Designing a Minibinder Against an Oyster Zinc-Binding Loop Region

The target is the zinc-binding loop region of a homing endonuclease domain-containing protein from Crassostrea gigas.

Target sequence: MEDFFEQLRLRILEKSEIQGGPGGCFVWKGATTAHGYGVLRVRWPEEGPKFERVHRAILMAQMRLTRSQFPGGNLEVSHLCHKKLCVNAAHLVLETHEVNQERNHCKAQGFCCRAHHPHCILPCN

Starting binder sequence: MLLNILKKLLKKYKNEEARISLINSMVRAEIQSLENLTRFIYPKKVDKSEIEKLNSMAKKLVSYLKKGEKPKAIKLFKEIDKEIEKIYKKIR

Nothing here has been measured: every structure and every effect on binding is a computed prediction.

The first candidate makes two replacements in the binder, Gln32Met and Tyr88Phe. Gln32 lies against target Ala90 and hydrogen-bonds to the backbone of target Leu92, while Tyr88 rests on target Arg64 and bonds to the backbone of target Gln62. The binder bearing both replacements is predicted to stick better than the starting design. Met32 spreads across target Ala89, Ala90 and Pro118, and Phe88 stays on Arg64. The old hydrogen bonds are gone, so wider nonpolar contact may be the benefit, though neither replacement is tested alone. This candidate becomes the template, the best design so far, on which further replacements are made.

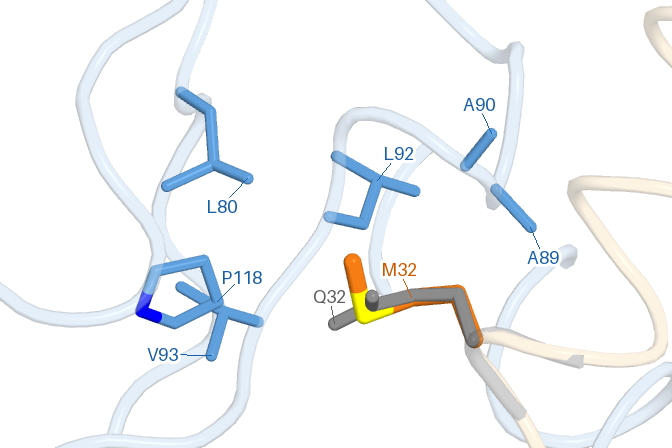
Gln32Met near target Ala89, Ala90, Leu92 and Pro118, with the old side chain gray, the new one orange and target residues blue. In every panel, a dashed line is a polar contact in that particular model; the text follows the consensus of the predictions, so the two can differ.

Ser25Asp and Arg39Met alter the binder's second helix, where Ser25 only grazes target Gly24, Asn88 and Ala90, and Arg39 brushes the region around target Leu94. This pair is probably looser than the template, by prediction, and is set aside. Asp25 bonds to the backbone of target Gly23 and meets target Phe26, while Met39 finds no lasting partner. Binder Asn36 loses part of its grip on target Met63, Leu92 and Val93, which may outweigh the new contacts.

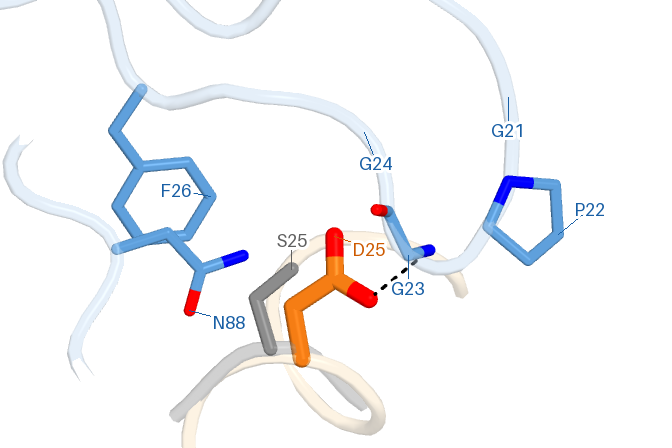
Ser25Asp beside target Gly23, Gly24, Phe26 and Asn88.

Asn4Arg changes a first-helix residue that hydrogen-bonds to target Glu6, and Ala18Phe one that hardly reaches target Ile18. In this variant, the binder's predicted hold is essentially unchanged, and the template stays. Arg4 forms a salt bridge with Glu6, apparently an even trade for the hydrogen bond. Phe18 remains at the margin despite its size.

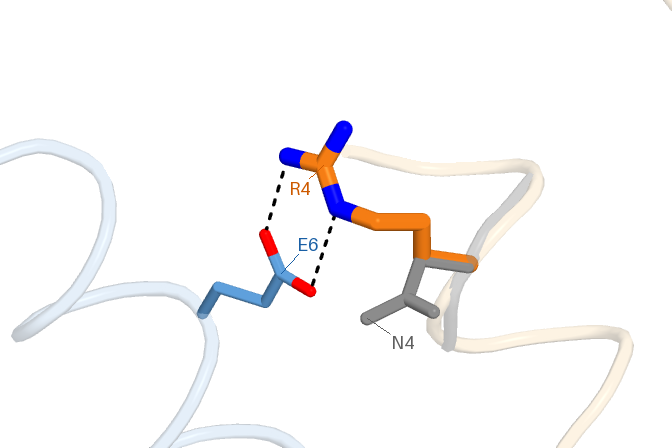
Asn4Arg with target Glu6.

Met1Leu, Ala29Gly, Arg39Phe and Glu85Asp come together. Met1 lies across target Glu2, Glu6, Arg9 and Arg64, Ala29 sits on target Ala89, Arg39 is peripheral, and Glu85 pairs with Arg64. When these go into the binder, predicted affinity falls sharply, and none is kept. Leu1 retains only Glu6, Phe39 has no stable contact, and Asp85 preserves the salt bridge. Gly29 bonds through its backbone to target Gln62 but gives up Ala89. Glycine also tends to destabilize helices, making it one plausible cause.

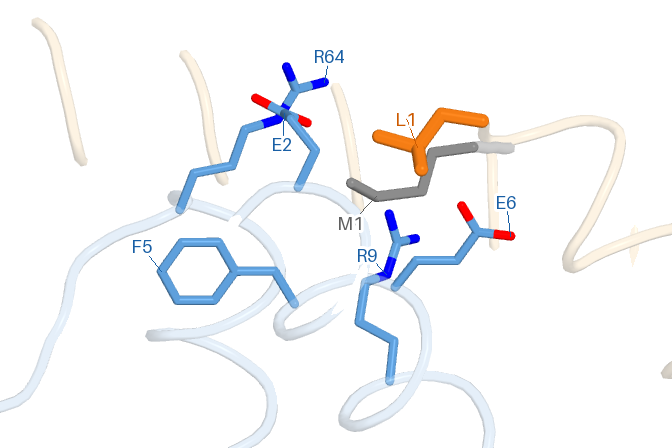
Met1Leu among target Glu2, Glu6, Arg9 and Arg64.

The next candidate combines Ile5Tyr, Ala18Asp, Ser25Glu and Glu30Ile. Ile5 nestles against target Glu6, Arg9 and Leu10, and Glu30 forms a salt bridge with that same arginine; Ala18 and Ser25 make only glancing contact. This binder is expected to stick far worse than the template and is dropped. Tyr5 exchanges Arg9 for target Gln7, Ile30 cannot pair with a charge, and binder Met1 slips from its partners. Asp18 stays marginal, while Glu25 reaches target Phe26 and Asn88. Leaving Arg9 without its acidic partner may account for part of the loss.

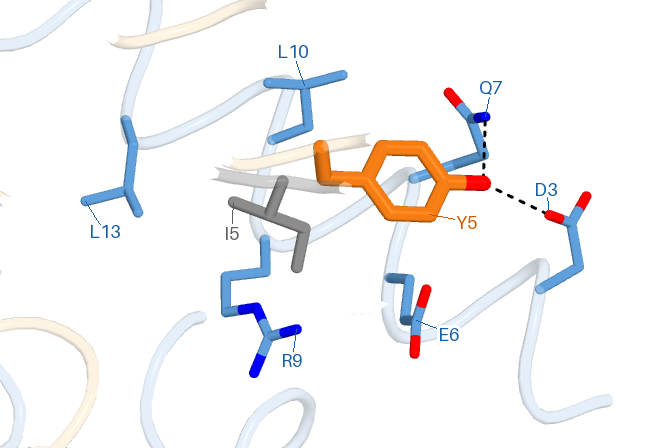
Ile5Tyr near target Glu6, Gln7, Arg9 and Leu10.

Met1Gln, Leu9Asn, Asn36Ser and Arg92Trp span the binder. Besides Met1 on the target's first helix, they affect Leu9 on target Leu13 and Glu14, and Arg92 on target Arg64. Asn36 touches target Met63, Val93 and Leu94 and bonds to the backbone of target Leu92 and Leu94. The prediction flags this set as much looser, so the template stands. Gln1 finds hydrogen bonds and Trp92 covers Arg64 and target Leu65. However, Ser36 seems too short to reach the target's strand, and Asn9 puts a polar group against Leu13. Either could be costly.

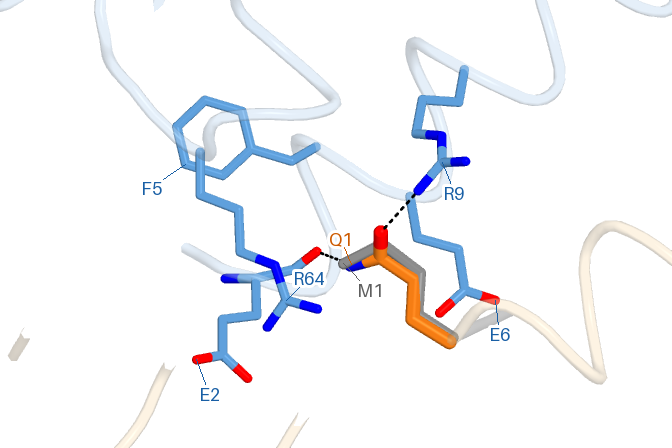
Met1Gln with target Glu2, Glu6, Arg9 and Arg64.

Glu30Met, Asn36Arg, Phe40Tyr and Arg92Leu revisit the partners of target Arg9, the Leu92 to Leu94 strand and Arg64, and add Phe40, which lies on target Leu75, Leu94 and Glu95. In this variant the modelled hold is much weaker, and it is discarded. Met30 forfeits the salt bridge, Arg36 bonds to the backbone of target Ala89 and Leu92 but leaves Leu94, and Tyr40 has no lasting contact. Leu92 of the binder stays on Arg64. The likely problem is disengagement at several points along the second helix at once.

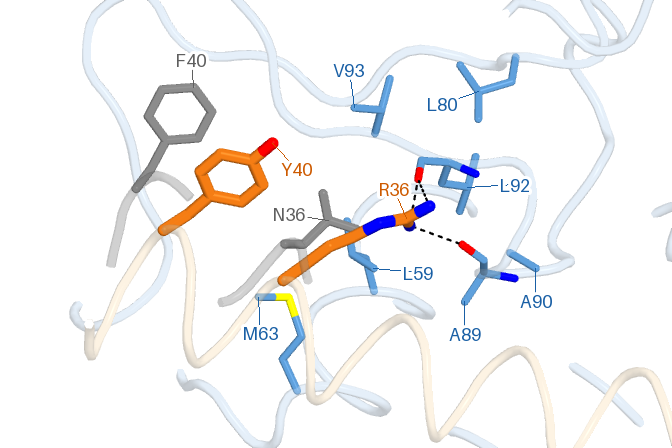
Asn36Arg and Phe40Tyr with target Met63, Ala89, Leu92 and Val93.

Lys12Ser replaces a residue bonded to the backbone of target Glu14 and Ser16, and Glu85Arg one paired with target Arg64. With both in the binder, predicted affinity holds, and the template is retained. Neither new residue engages the target, and binder Met1 also loses contacts, but binder Glu30 picks up Arg64. These outlying interactions appear dispensable, or at least replaceable.

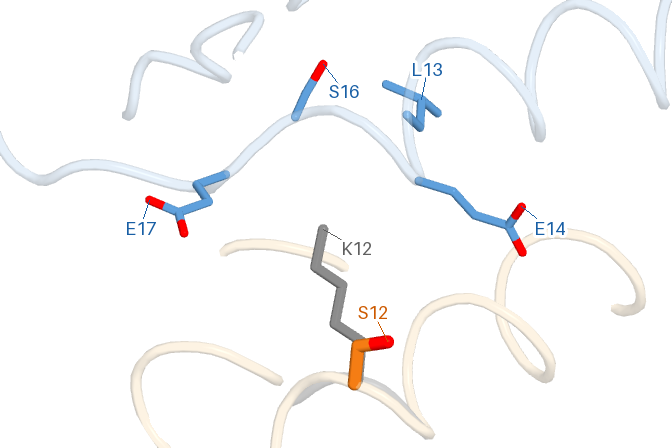
Lys12Ser beside target Leu13, Glu14, Ser16 and Glu17.

Asn36Tyr alters the residue bonded to the target's strand, and Ile41Glu one that touches target Pro71. The binder bearing them is predicted to stick about as well as the template, which stays. Tyr36 trades the backbone bonds for packing on target Met63, Pro71 and Leu94. Glu41 scarcely reaches Pro71, and binder Phe40 leaves target Leu75 and Leu94. The tyrosine ring may make up for what its neighbours surrender.

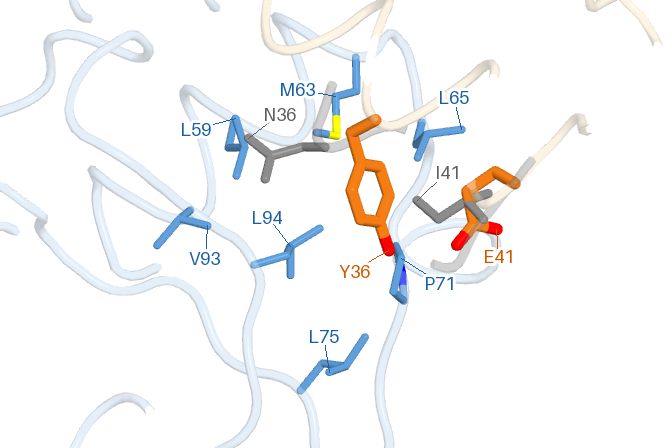
Asn36Tyr and Ile41Glu near target Met63, Pro71, Leu75 and Leu94.

Asn4Lys, Tyr13Phe, Leu37Glu and Phe40Ala follow. Asn4 bonds to target Glu6, Tyr13 both lies on target Ile18 and bonds to its backbone, Leu37 covers target Met63 and Leu65, and Phe40 covers target Leu75 and Leu94. The combination is flagged as far looser in prediction and goes no further. Lys4 drifts from Glu6, while Phe13 still meets Ile18. Glu37 hardly touches Met63, and Ala40 keeps only Leu94. Stripping two large nonpolar side chains from one hydrophobic patch, and putting a charge there, is the likeliest explanation.

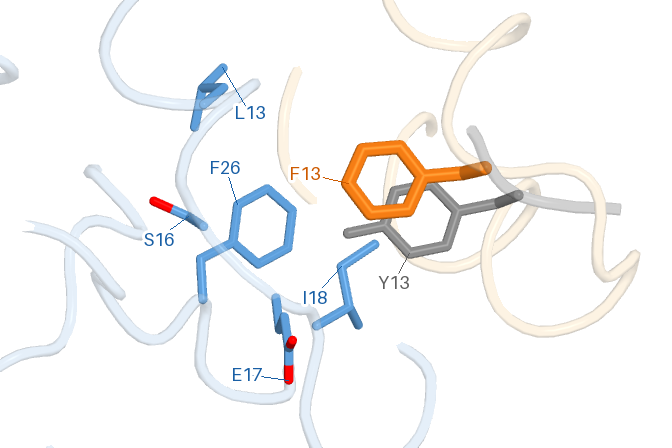
Tyr13Phe with target Leu13, Ile18 and Phe26.

Another candidate carries Ile5Glu, Tyr13Phe, Asn36Glu and Phe88Lys, at positions facing the target's first helix, Ile18, the Leu94 strand and Arg64, respectively. The computed hold is about the same, so the template remains. The binder shifts its pose. Glu5 forms salt bridges with target Arg9 and Arg64, Phe13 touches target Leu13 as well as Ile18, and Glu36 keeps a backbone bond to Leu94. These contacts may offset the like charges that now face each other, Glu5 near target Glu6 and Lys88 near Arg64.

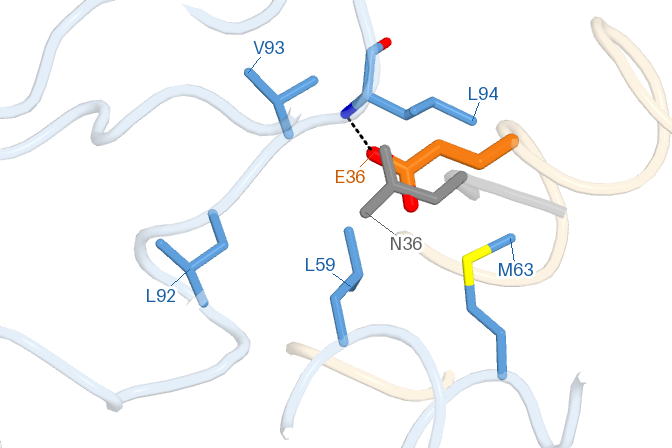
Asn36Glu near target Met63, Leu92, Val93 and Leu94.

Tyr13Phe appears again with Ser21Thr, Arg28Asp and Asn36Gln. Tyr13 and, faintly, Ser21 touch target Ile18, Arg28 skims target Ala90, and Asn36 bonds to the target's strand. When these enter the binder, predicted affinity rises, and this candidate becomes the template. Phe13 and Thr21 both pack against Ile18, Gln36 keeps the backbone bonds to target Leu92 and Leu94, and Asp28 stays peripheral. Binder Lys12 gains a salt bridge to target Glu17, and binder Ser25 a bond to target Asn88. Fuller coverage around Ile18 with the strand bonds intact may explain the gain, but the credit belongs to the set.

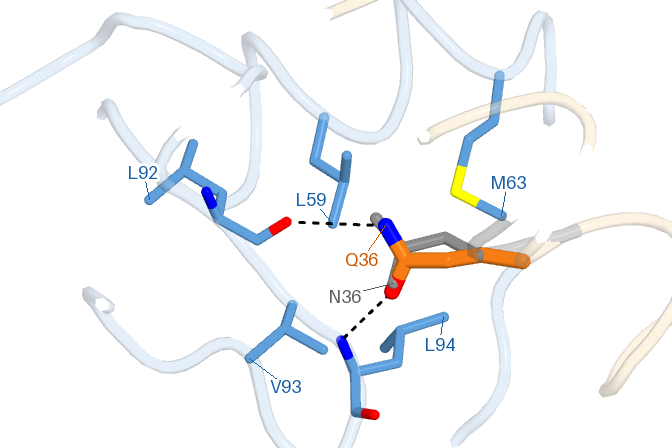
Asn36Gln with target Met63, Leu92, Val93 and Leu94.

Ile5Val, Leu9Phe, Phe13Asp and Glu85Asp are made on this new template. Ile5 and Leu9 line the target's first helix around Leu10, Phe13 covers target Ile18, and Glu85 pairs with target Arg64. The resulting binder is predicted to stick less well and is not adopted. Val5 and Phe9 slide along, reaching target Leu13 and Ile18 respectively, and Asp85 keeps its salt bridge. Asp13 makes no stable contact, and binder Thr21 also leaves Ile18, suggesting that an acid is a poor substitute for a ring here.

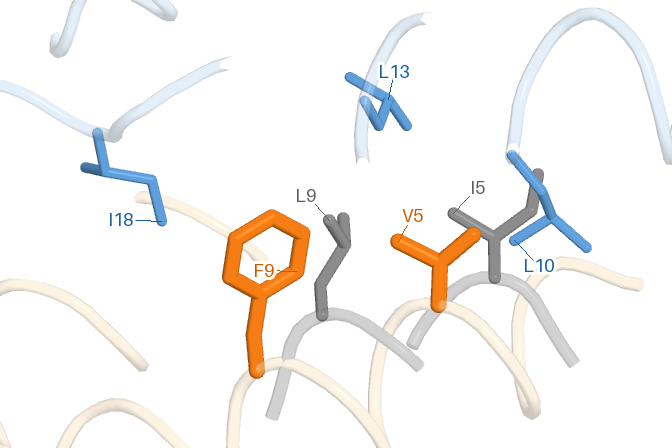
Leu9Phe and Ile5Val near target Leu10, Leu13 and Ile18, with the old binder laid onto the new pose.

Leu37Ile changes the residue on target Met63 and Leu65, and Phe88Arg the one on target Arg64. By prediction the pair is probably indistinguishable from the template, which is kept. Ile37 remains nonpolar and holds Met63, though not Leu65. Arg88 still lies along Arg64 and bonds to the backbone of target Gln62, perhaps balancing the repulsion between the arginines.

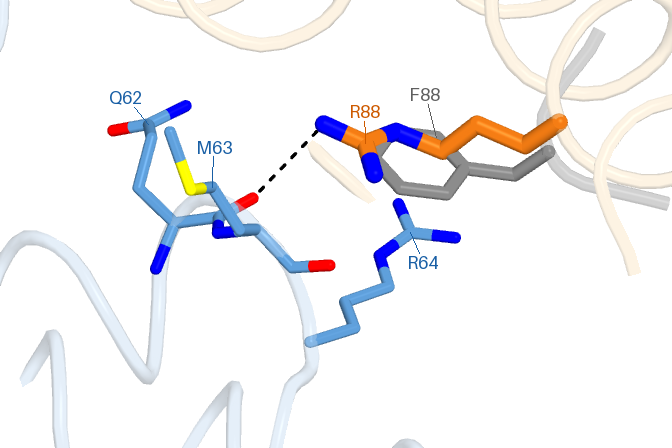
Phe88Arg beside target Gln62, Met63 and Arg64.

Ser33Ala and Phe40Ile affect contacts with target Gln62 and with target Leu75 and Leu94, respectively. In this variant the modelled hold is about unchanged, and so the template stays. Ala33 still fits against Gln62, and Ile40 keeps Leu94. Neither the serine hydroxyl nor the contact with Leu75 seems essential.

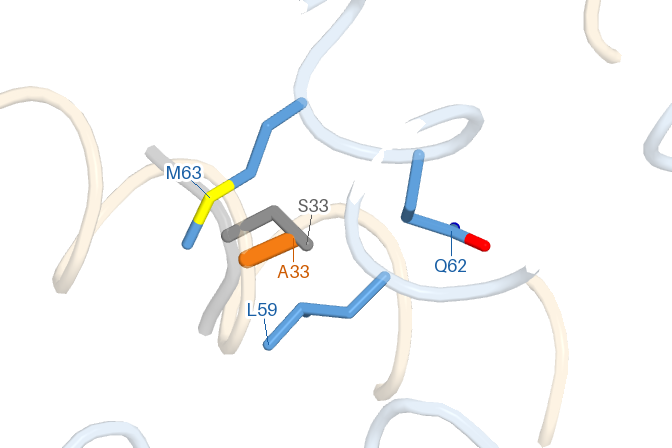
Ser33Ala with target Leu59, Gln62 and Met63.

Leu2Phe, Ala29Val, Gln36Met and Arg39Gln are combined. Leu2 grazes target Arg9, Ala29 fits against target Ala89 and Ala90, Gln36 bonds to the target's strand, and Arg39 has no regular partner. With these in the binder, predicted affinity drops steeply, and the set is rejected. Phe2 and Gln39 make no lasting contact. Val29 adds target Gln62, and Met36 packs among target Leu59, Met63, Val93 and Leu94 without the backbone bonds. Losing those bonds may matter, although the Tyr36 candidate managed without them, and branched valine may suit the helix poorly. The contacts alone do not settle the cause.

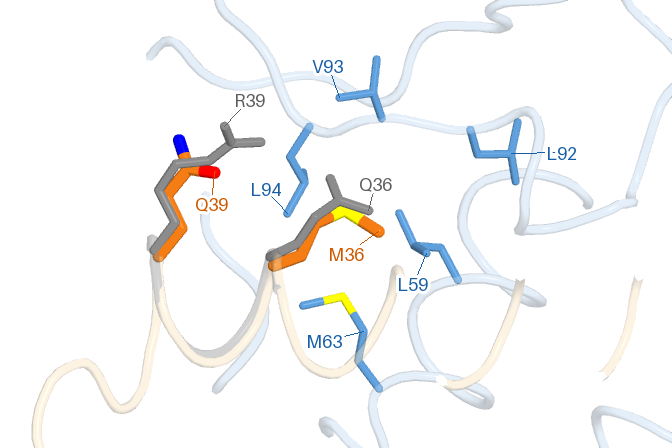
Gln36Met and Arg39Gln near target Leu59, Met63, Val93 and Leu94.

Leu37Ile returns with Phe40Glu, Glu85Gln and Arg92His. Leu37 and Phe40 cover target Met63, Leu65, Leu75 and Leu94, while Glu85 and Arg92 form salt bridges with target Arg64 and Glu2. This binder is expected to stick about as well as the template and does not replace it. Ile37 keeps Met63, Glu40 still lies on Leu94, and Gln85 disengages. His92 bonds to the backbone of Met63 and rests on Arg64 and Leu65, while binder Glu30 again picks up Arg64. These new contacts plausibly compensate for those lost.

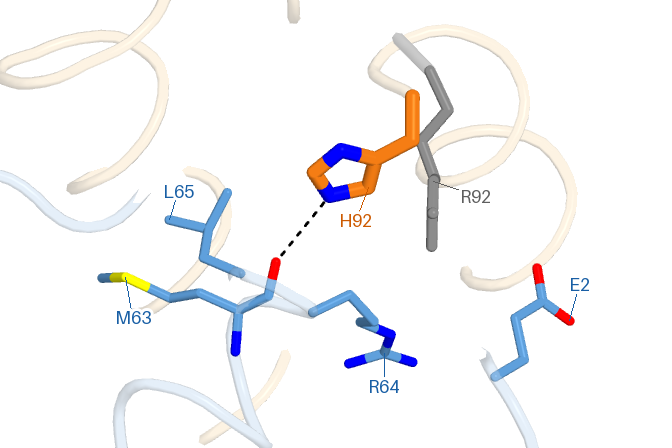
Arg92His with target Glu2, Met63, Arg64 and Leu65.

The best design overall is therefore the template carrying Tyr13Phe, Ser21Thr, Arg28Asp, Gln32Met, Asn36Gln and Tyr88Phe. It is predicted to bind better than the starting design, with a confidently modelled interface.

Final binder sequence: MLLNILKKLLKKFKNEEARITLINSMVDAEIMSLEQLTRFIYPKKVDKSEIEKLNSMAKKLVSYLKKGEKPKAIKLFKEIDKEIEKIFKKIR

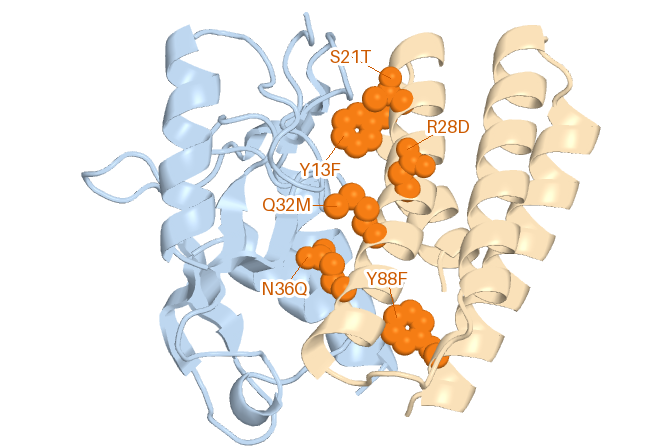
The final complex, with the target pale blue, the binder pale orange and side chains that differ from the start as orange spheres.

Because every candidate changes several residues, the preferences at single positions remain inferences. Along the binder's first helix and the following loop, the predictions favor nonpolar coverage of target Leu10, Leu13 and Ile18: isoleucine at 5, leucine at 9 and an aromatic ring at 13, helped by threonine at 21. On the second helix they favor alanine at 29 and methionine at 32 against target Ala89 and Ala90, and glutamate at 30 to pair with target Arg9. Glutamine at 36 suits the backbone of target Leu92 and Leu94, and leucine or isoleucine at 37 suits target Met63. Phenylalanine serves at binder positions 40 and 88, though both accept other residues, and the salt bridges from 12, 85 and 92 appear optional.

The changes to avoid are those seen only in candidates with weaker predicted binding, notably an acid at 13, 25 or 37, glycine or valine at 29, loss of the glutamate at 30, and serine, arginine or methionine at 36. Replacements at 1, 9 and 39 call for the same caution, although 39 makes so little contact that it may be a bystander.